Reading the interface of a minibinder against an HxlR-type protein

The starting design is a helical minibinder of 86 residues that lays its third helix across the target, with its second helix touching alongside. The target is an HTH hxlR-type domain-containing protein from Lactobacillales.

Starting design: DSEEVKRLKELIEKFKDDPEKIFITGAYLYVIARKNPDNENLGKQLEKLFNEFMDKYEEVFLINMHKIYEYTLKELEQEVAELEKQ

Target sequence: MTALEMSTRHGETCPLDTTLNILNGKWKSIILCRLMNHELRYSELLRSLPGCTRRMLSLQLLQLEHDQIIKKEIDSSFIPIKTSYHLTELGQSLVPIIQAMDNWGANYIKTLNKKKSSNAIVR

The two are predicted to dock like this:
Amino acid sequence: MTALEMSTRHGETCPLDTTLNILNGKWKSIILCRLMNHELRYSELLRSLPGCTRRMLSLQLLQLEHDQIIKKEIDSSFIPIKTSYHLTELGQSLVPIIQAMDNWGANYIKTLNKKKSSNAIVR
Amino acid sequence: DSEEVKRLKELIEKFKDDPEKIFITGAYLYVIARKNPDNENLGKQLEKLFNEFMDKYEEVFLINMHKIYEYTLKELEQEVAELEKQ
């Protein structure tokens, strides 16, 4: 089931909800960041994601591929066969959005730390 | 080991040189591992076995992984049962 199909299941289409469903999952935004300027093998992705299991990575890649955000490349001229992933043009268009979300999150964290440092009441 | 893990280990060894059959076995393993993450004993065993499977069959699995969407769990169970008869 694609992200669009999920967002229209209740008879309405919300573009923001569609975007959030595409990025739904613990690792998807991080994977897109890893692929921003790189075509990476599965094992290279896994090593760049501390705490991500092969089961989790496989799930995230399968869903991102199904949503057409990443593309799998198979190059049989290598021994063993080279299987790697890169962002599609559509996937690349998400990168500025993810970067803006990351920047917002970083500033939010600084706000929380500043309140602790300035003797703000912790809730 | 649970019975399911023993069963899958036997199938992996039996078909280690057959890419189509090893992929079906791996697809079934992946799907049941995904469905059992909260079962502490079985989930841990399946996760370990999937890691061992990928250590050896990563390329075969990744090449064909998109085909997992073509199967239900019931269909994969039937394919695995057929492999056991061979």

Along helix 3, the binder's Glu47 and Asp55 form salt bridges with the target's Arg55 and Arg54, respectively, while binder Phe50 rests against both arginines. Farther on, binder Leu62 and Ile63 make backbone hydrogen bonds with target Lys72. From helix 2, binder Tyr30 and Arg34 reach target Ser58 and Leu59. All structures and binding effects here are computed, not measured, and may be mistaken.

Each step makes a substitution in the parent sequence, meaning the best design so far, and is judged against it.

Binder Ala33, in helix 2, only grazes target Arg55. What comes of changing alanine 33 to glutamate? The variant performs about level with the parent sequence in silico and is not kept. Glu33 lies against that arginine and forms a salt bridge with it, and binder Tyr30 gains a backbone hydrogen bond to the same residue. The new charge pair may only repay the cost of shedding water.

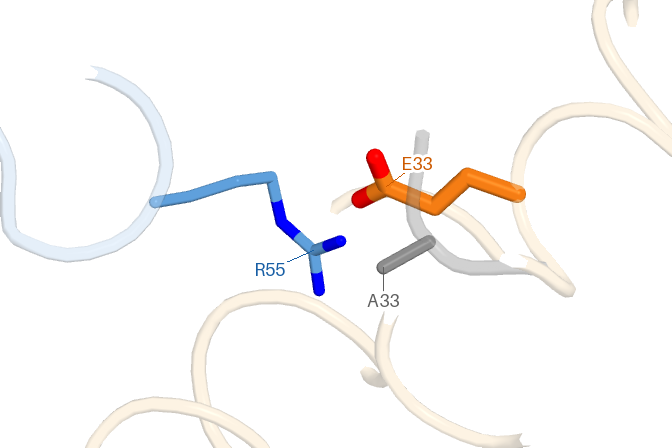
Alanine 33 (gray) to glutamate (orange) is shown beside target Arg55 (blue), with the old binder laid onto the new pose. Only one of the repeated predictions is pictured each time, with dashes for its possible hydrogen bonds; the text counts only contacts that most of the models share.

In helix 3, binder Met54 nestles against target Tyr42 and Arg54. How does methionine 54 to glutamine fare? It underperforms in silico. No reliable pose emerges, but a polar amide is probably a poor substitute for a flexible, nonpolar chain that can mold itself to an aromatic ring and an arginine's stem.

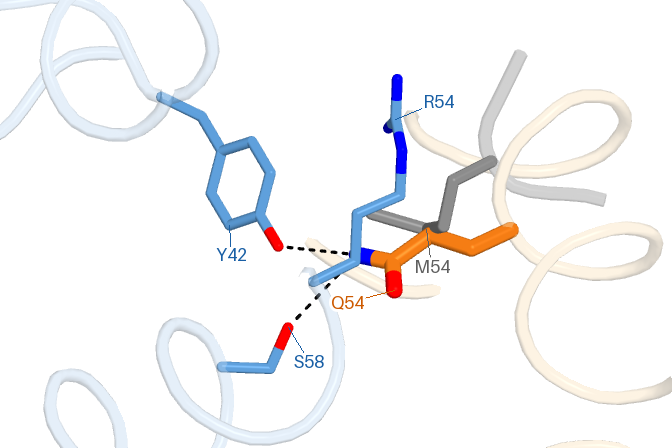
Methionine 54 to glutamine is shown with target Tyr42, Arg54 and Ser58.

What if the charge is reversed earlier in that helix, with glutamate 47 to arginine? The glutamate touches and hydrogen-bonds to target Thr53, besides pairing with target Arg55. The predicted effect is negative. The variant's placement is uncertain, though the substitution presumably turns attraction to the target's arginine into repulsion.

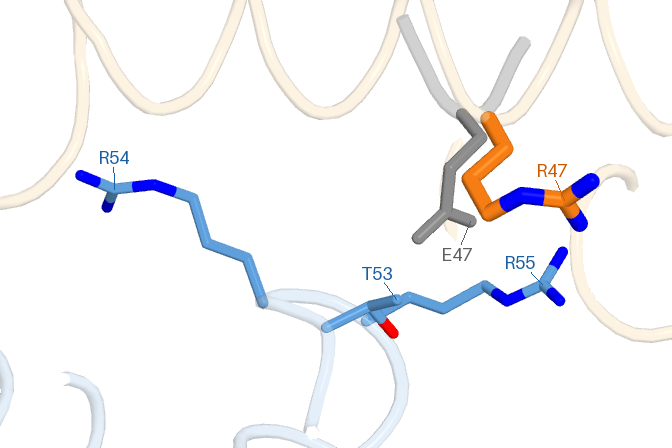
Glutamate 47 to arginine appears with target Thr53, Arg54 and Arg55.

How does an uncharged replacement, glutamate 47 to tyrosine, do beside the same target residues, Thr53 and Arg55? This variant also underperforms in silico, and its contacts cannot be assigned with confidence. Tyrosine can hydrogen-bond but offers no negative charge, so the two results together suggest that the carboxylate matters.

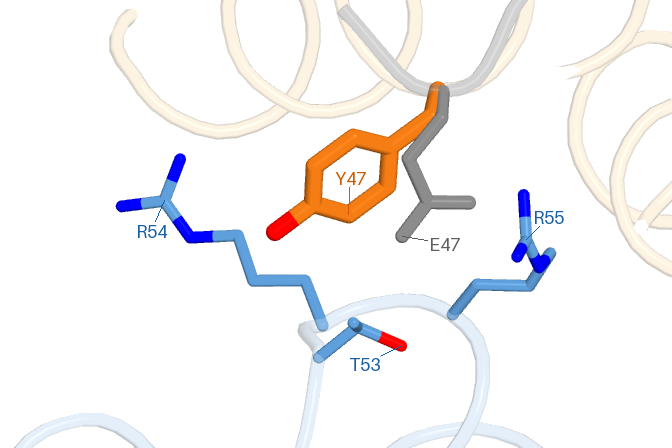
Target Thr53, Arg54 and Arg55 are drawn around glutamate 47 to tyrosine.

Binder Glu58, in helix 3, leans on target Tyr42. What follows from glutamate 58 to tryptophan? The predicted effect is strongly negative. There is no trustworthy pose to inspect. The large indole may not fit, or the binder may miss an acidic group on the face it turns toward a target patch with several basic residues.

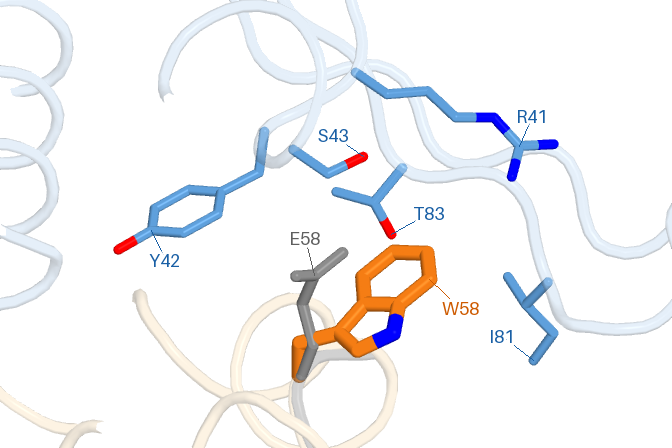
Glutamate 58 to tryptophan is laid onto the earlier design's pose, near target Arg41, Tyr42, Ser43, Ile81 and Thr83.

What happens with asparagine 64 to glutamate, at a helix 3 position that merely brushes target Lys72? The variant underperforms in silico, with no dependable pose. So faint an original contact does not explain the loss, but a nearby lysine is evidently no guarantee that an added acid helps.

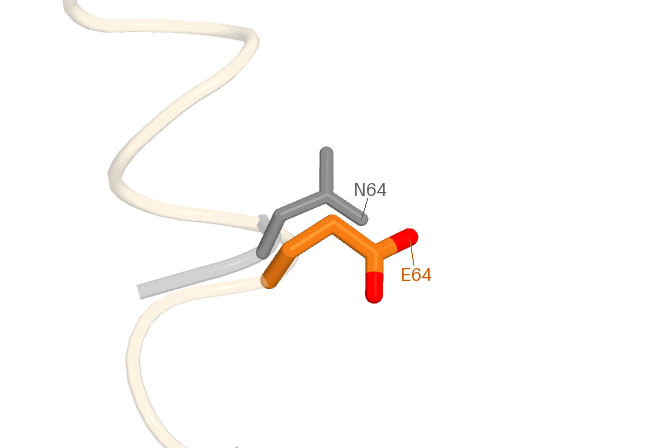
Asparagine 64 to glutamate is shown with no target residue close enough to draw.

From helix 3, binder Glu59 lies against Pro80 and Ile81 in a target loop. What does glutamate 59 to methionine do? It underperforms by a wide margin in silico, and where it would sit is unclear. Although those neighbors have nonpolar side chains, the loop also offers backbone amides, which a carboxylate may engage better than methionine can.

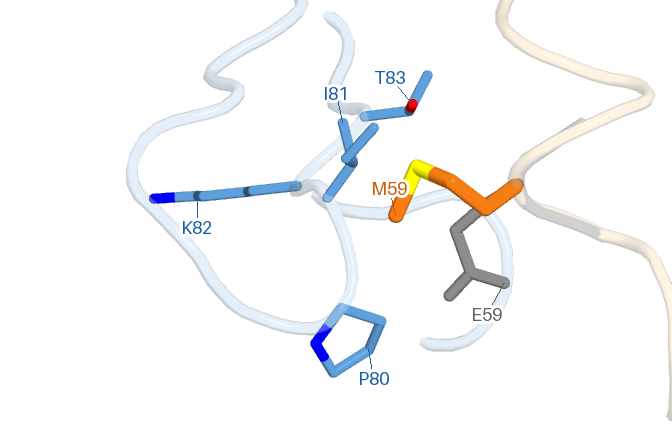
Glutamate 59 to methionine is overlaid on the earlier design's pose, with target Pro80, Ile81, Lys82 and Thr83.

Back at the binder's Glu58, which touches target Tyr42, how does glutamate 58 to valine compare? The predicted effect is negative, though less so than with tryptophan. The new contacts are unresolved. Since a small and a large nonpolar residue both lose ground, bulk alone seems an insufficient explanation, and glutamate's charge or its comfort in a helix may contribute.

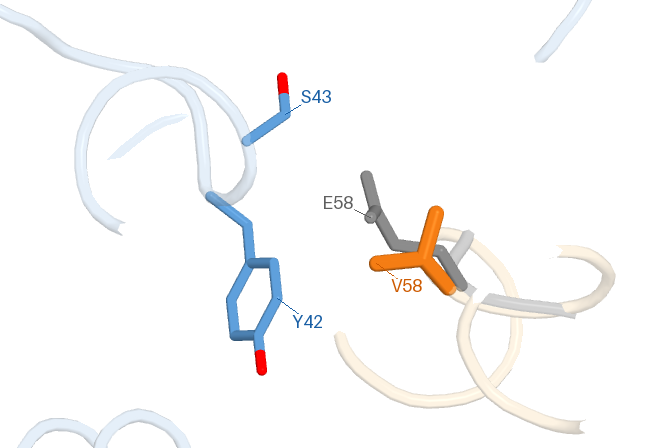
Glutamate 58 to valine is drawn beside target Tyr42 and Ser43.

Binder Asp55 sits within helix 3, salt-bridged to target Arg54. What is the result of aspartate 55 to proline? In silico, the variant underperforms severely. It yields no convincing pose. Proline removes the charge and lacks the amide hydrogen that a helix needs, so it probably both ends the salt bridge and distorts the main binding helix.

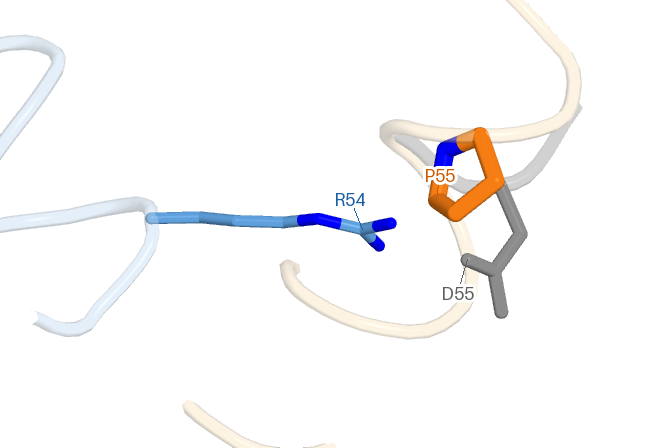
Aspartate 55 to proline is laid onto the earlier design's pose, next to target Arg54.

How does glutamate 59 to arginine play out, where the glutamate meets target Pro80 and Ile81? A large negative effect is predicted. The geometry remains uncertain, but arginine and methionine both supply a long chain and neither replaces glutamate, which again points to the acidic tip.

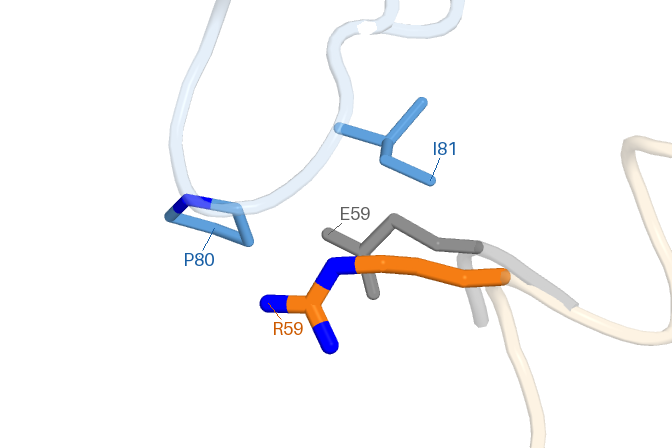
Glutamate 59 to arginine appears beside target Pro80 and Ile81.

Near the end of helix 3, binder Tyr69 rests on Leu62 and His66 of a target helix. What comes of tyrosine 69 to leucine? The variant outperforms in silico and becomes the parent sequence. Leu69 touches the same target residues, so the contacts alone do not explain the gain. A compact aliphatic side chain may simply fit better against the target's leucine, and it also suits a helix well.

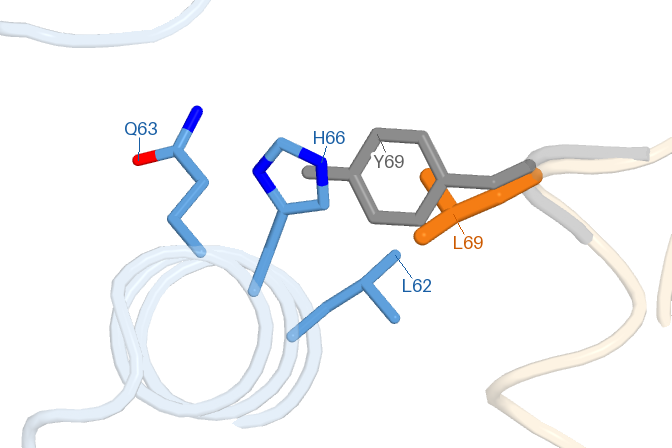
Tyrosine 69 to leucine is shown with target Leu62, Gln63 and His66.

With Leu69 now in the binder, what does methionine 54 to tyrosine do to the spot that contacts target Tyr42 and Arg54? The predicted effect is sharply negative, and no pose can be trusted. Taken with the glutamine result, this suggests a site that wants a nonpolar, pliable side chain and has little room for a rigid ring.

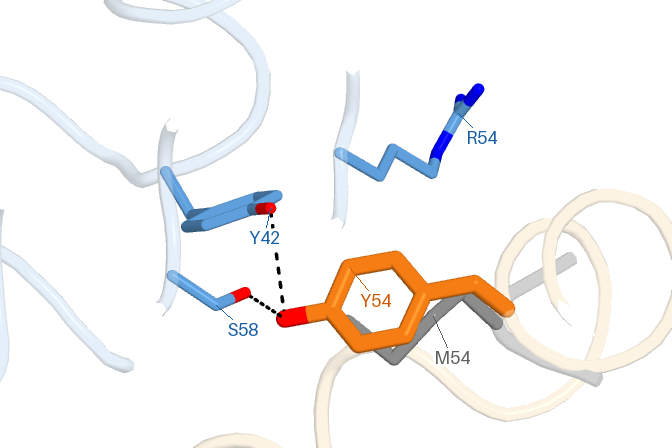
Target Tyr42, Arg54 and Ser58 accompany methionine 54 to tyrosine.

What about aspartate 55 to tyrosine, which puts a ring in place of the salt-bridge partner of target Arg54? It greatly underperforms the parent sequence in silico. Its contacts are unknown. Tyrosine can sit in a helix far more easily than proline, so the lost charge pair is the likeliest cause common to both.

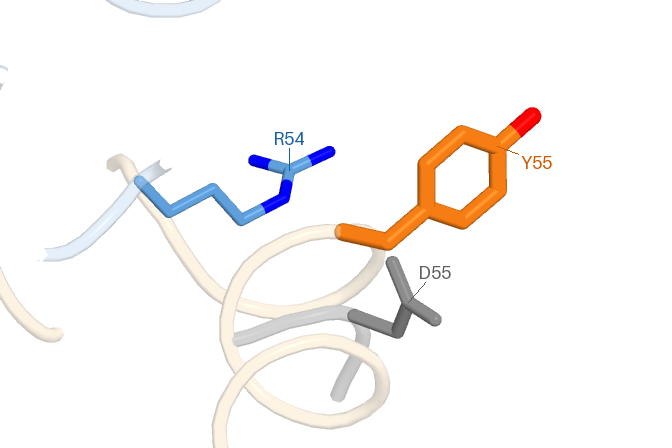
Aspartate 55 to tyrosine is drawn with target Arg54.

In helix 2, binder Arg34 presses against target Leu59. How does arginine 34 to lysine fare? The predicted effect is strongly negative, despite the conserved charge. Without a reliable pose, the size of the loss goes unexplained. Positive charge alone is apparently not what this position supplies, and lysine's concentrated charge may sit poorly beside a leucine.

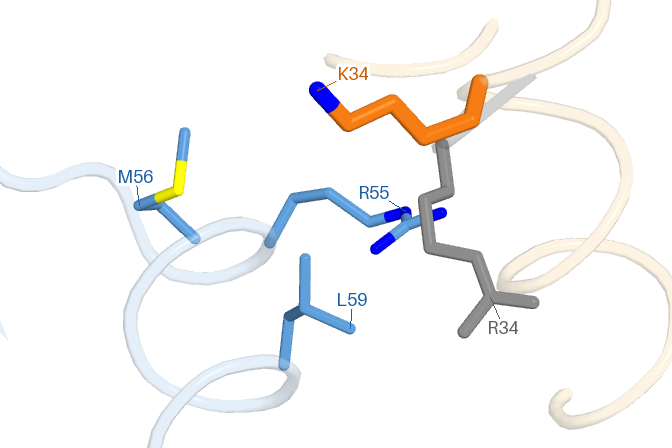
Arginine 34 to lysine appears with target Arg55, Met56 and Leu59.

What happens when aspartate 55 to proline is repeated in the binder carrying Leu69, again replacing the partner of target Arg54? Once more the variant underperforms heavily in silico and cannot be placed with confidence. A change at the helix's far end presumably does nothing to offset a missing charge and a strained backbone.

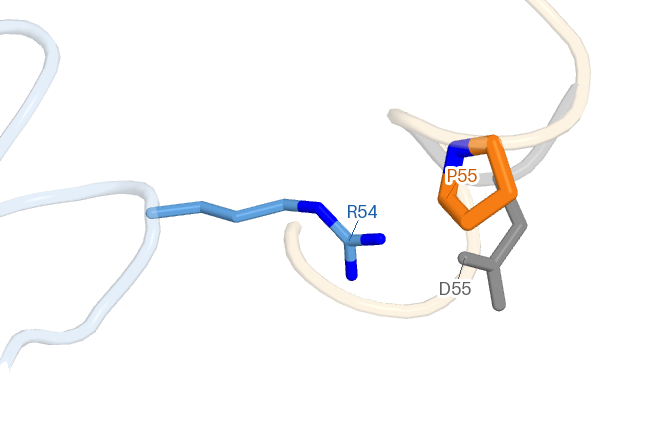
Aspartate 55 to proline is superimposed on the earlier design's pose, with target Arg54.

In the current parent sequence, Tyr30 of helix 2 hydrogen-bonds to the backbone of target Leu59. What follows from tyrosine 30 to phenylalanine? The predicted effect is positive, and the substitution is carried forward alongside Leu69. Phe30 settles against target Arg55, Ser58 and Leu59, while binder Ile68 gains contact with target Leu62. With no hydroxyl to satisfy, the ring can probably seat itself more snugly, which appears to outweigh the lost hydrogen bond.

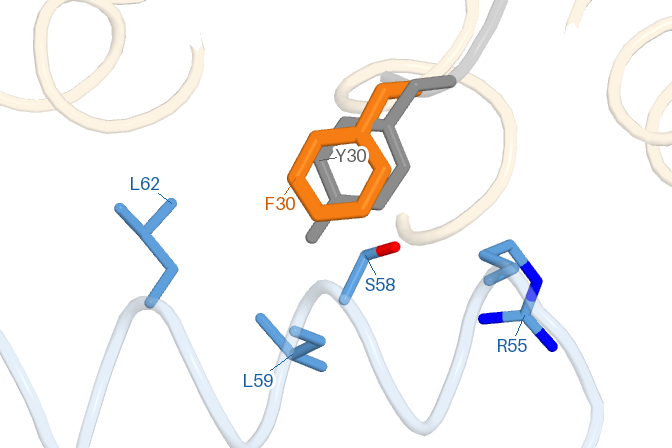
Tyrosine 30 to phenylalanine is shown among target Arg55, Ser58, Leu59 and Leu62.

A helical turn away, binder Arg34 still touches target Leu59. What does arginine 34 to valine do? This variant outperforms in silico and becomes the parent sequence. Val34 contacts target Leu4, Arg55 and Leu59. Nearby, binder Val31 meets target Leu4, and binder Lys35 hydrogen-bonds to the backbone of target Ala3. Binder Glu47 regains its packing against target Thr53, though binder Ile68 leaves target Leu62. A short nonpolar side chain probably makes room for the target's N-terminal segment and removes a positive charge near target Arg55. Lysine, long and charged, would offer neither advantage.

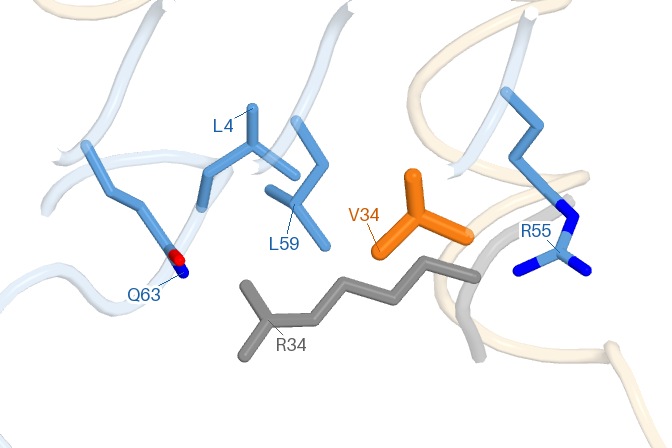
Arginine 34 to valine is drawn with target Leu4, Arg55, Leu59 and Gln63.

In the loop after helix 3, binder Tyr71 shares a backbone-to-backbone hydrogen bond with target Ala3. How does tyrosine 71 to glutamate turn out? The predicted effect is strongly negative. Glu71 keeps no stable contact with the target. Binder Phe30 loses target Leu4 and Arg55, and binder Val31 loses target Ala3, although binder Asn51 gains a backbone hydrogen bond with target Arg54. The original bond uses only main-chain atoms, so the tyrosine may act indirectly, shaping the loop that holds the target's N-terminal segment against helix 2.

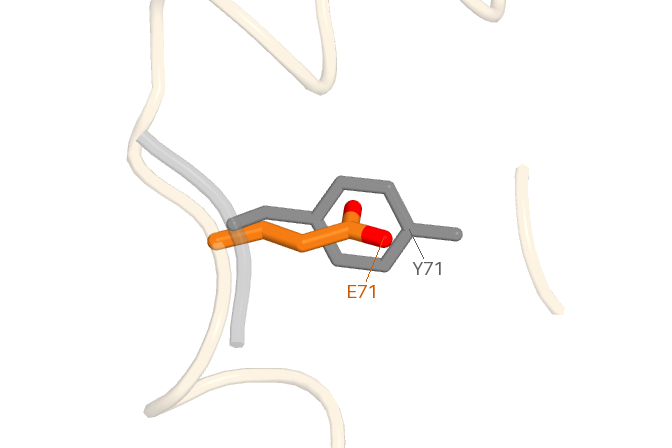
Tyrosine 71 to glutamate is shown with no target residue within drawing distance.

The best design of the series combines tyrosine 69 to leucine, tyrosine 30 to phenylalanine and arginine 34 to valine. It far outperforms the starting design in silico, and its interface is predicted with confidence.

Final design: DSEEVKRLKELIEKFKDDPEKIFITGAYLFVIAVKNPDNENLGKQLEKLFNEFMDKYEEVFLINMHKILEYTLKELEQEVAELEKQ

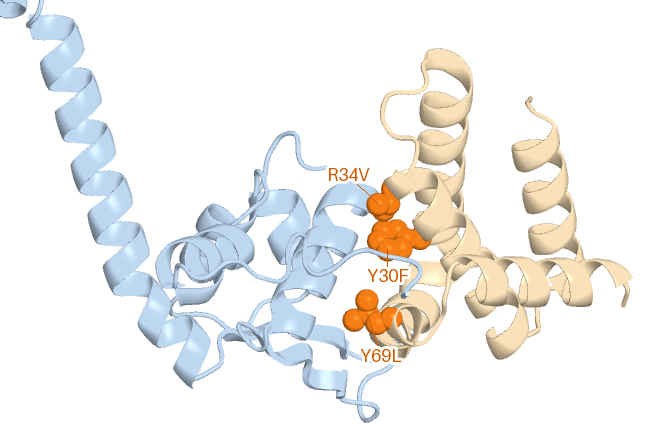
The whole final complex shows the target in pale blue and the binder in pale orange, with side chains that differ from the start as orange spheres.

Against this target, the predictions favor a nonpolar patch joined to well-placed acids. The patch calls for an aromatic ring without a hydroxyl at binder position 30 and a small aliphatic residue at 34, both facing target Leu4, Arg55 and Leu59, with leucine at 69 against target Met6, Leu62 and His66. The acids belong at binder position 47 for target Thr53 and Arg55, at 55 for target Arg54, and at 59, where glutamate hydrogen-bonds to the backbone of target Ile81 in the final model. Among them, binder position 54 does best with a flexible methionine against target Tyr42 and Arg54.

Binder Phe50, Leu62, Ile63, Met65 and His66 also carry the modelled interface, though no step tests alternatives there. The predictions favor keeping binder Tyr71 beside the target's N-terminal segment, and keeping binder Glu58 and Asn64, even though neither is among the final contacts. They argue against proline within helix 3, a ring or a polar amide at binder position 54, a long cationic side chain at 34, and any of the tested swaps of an interface acid for a neutral or positive residue.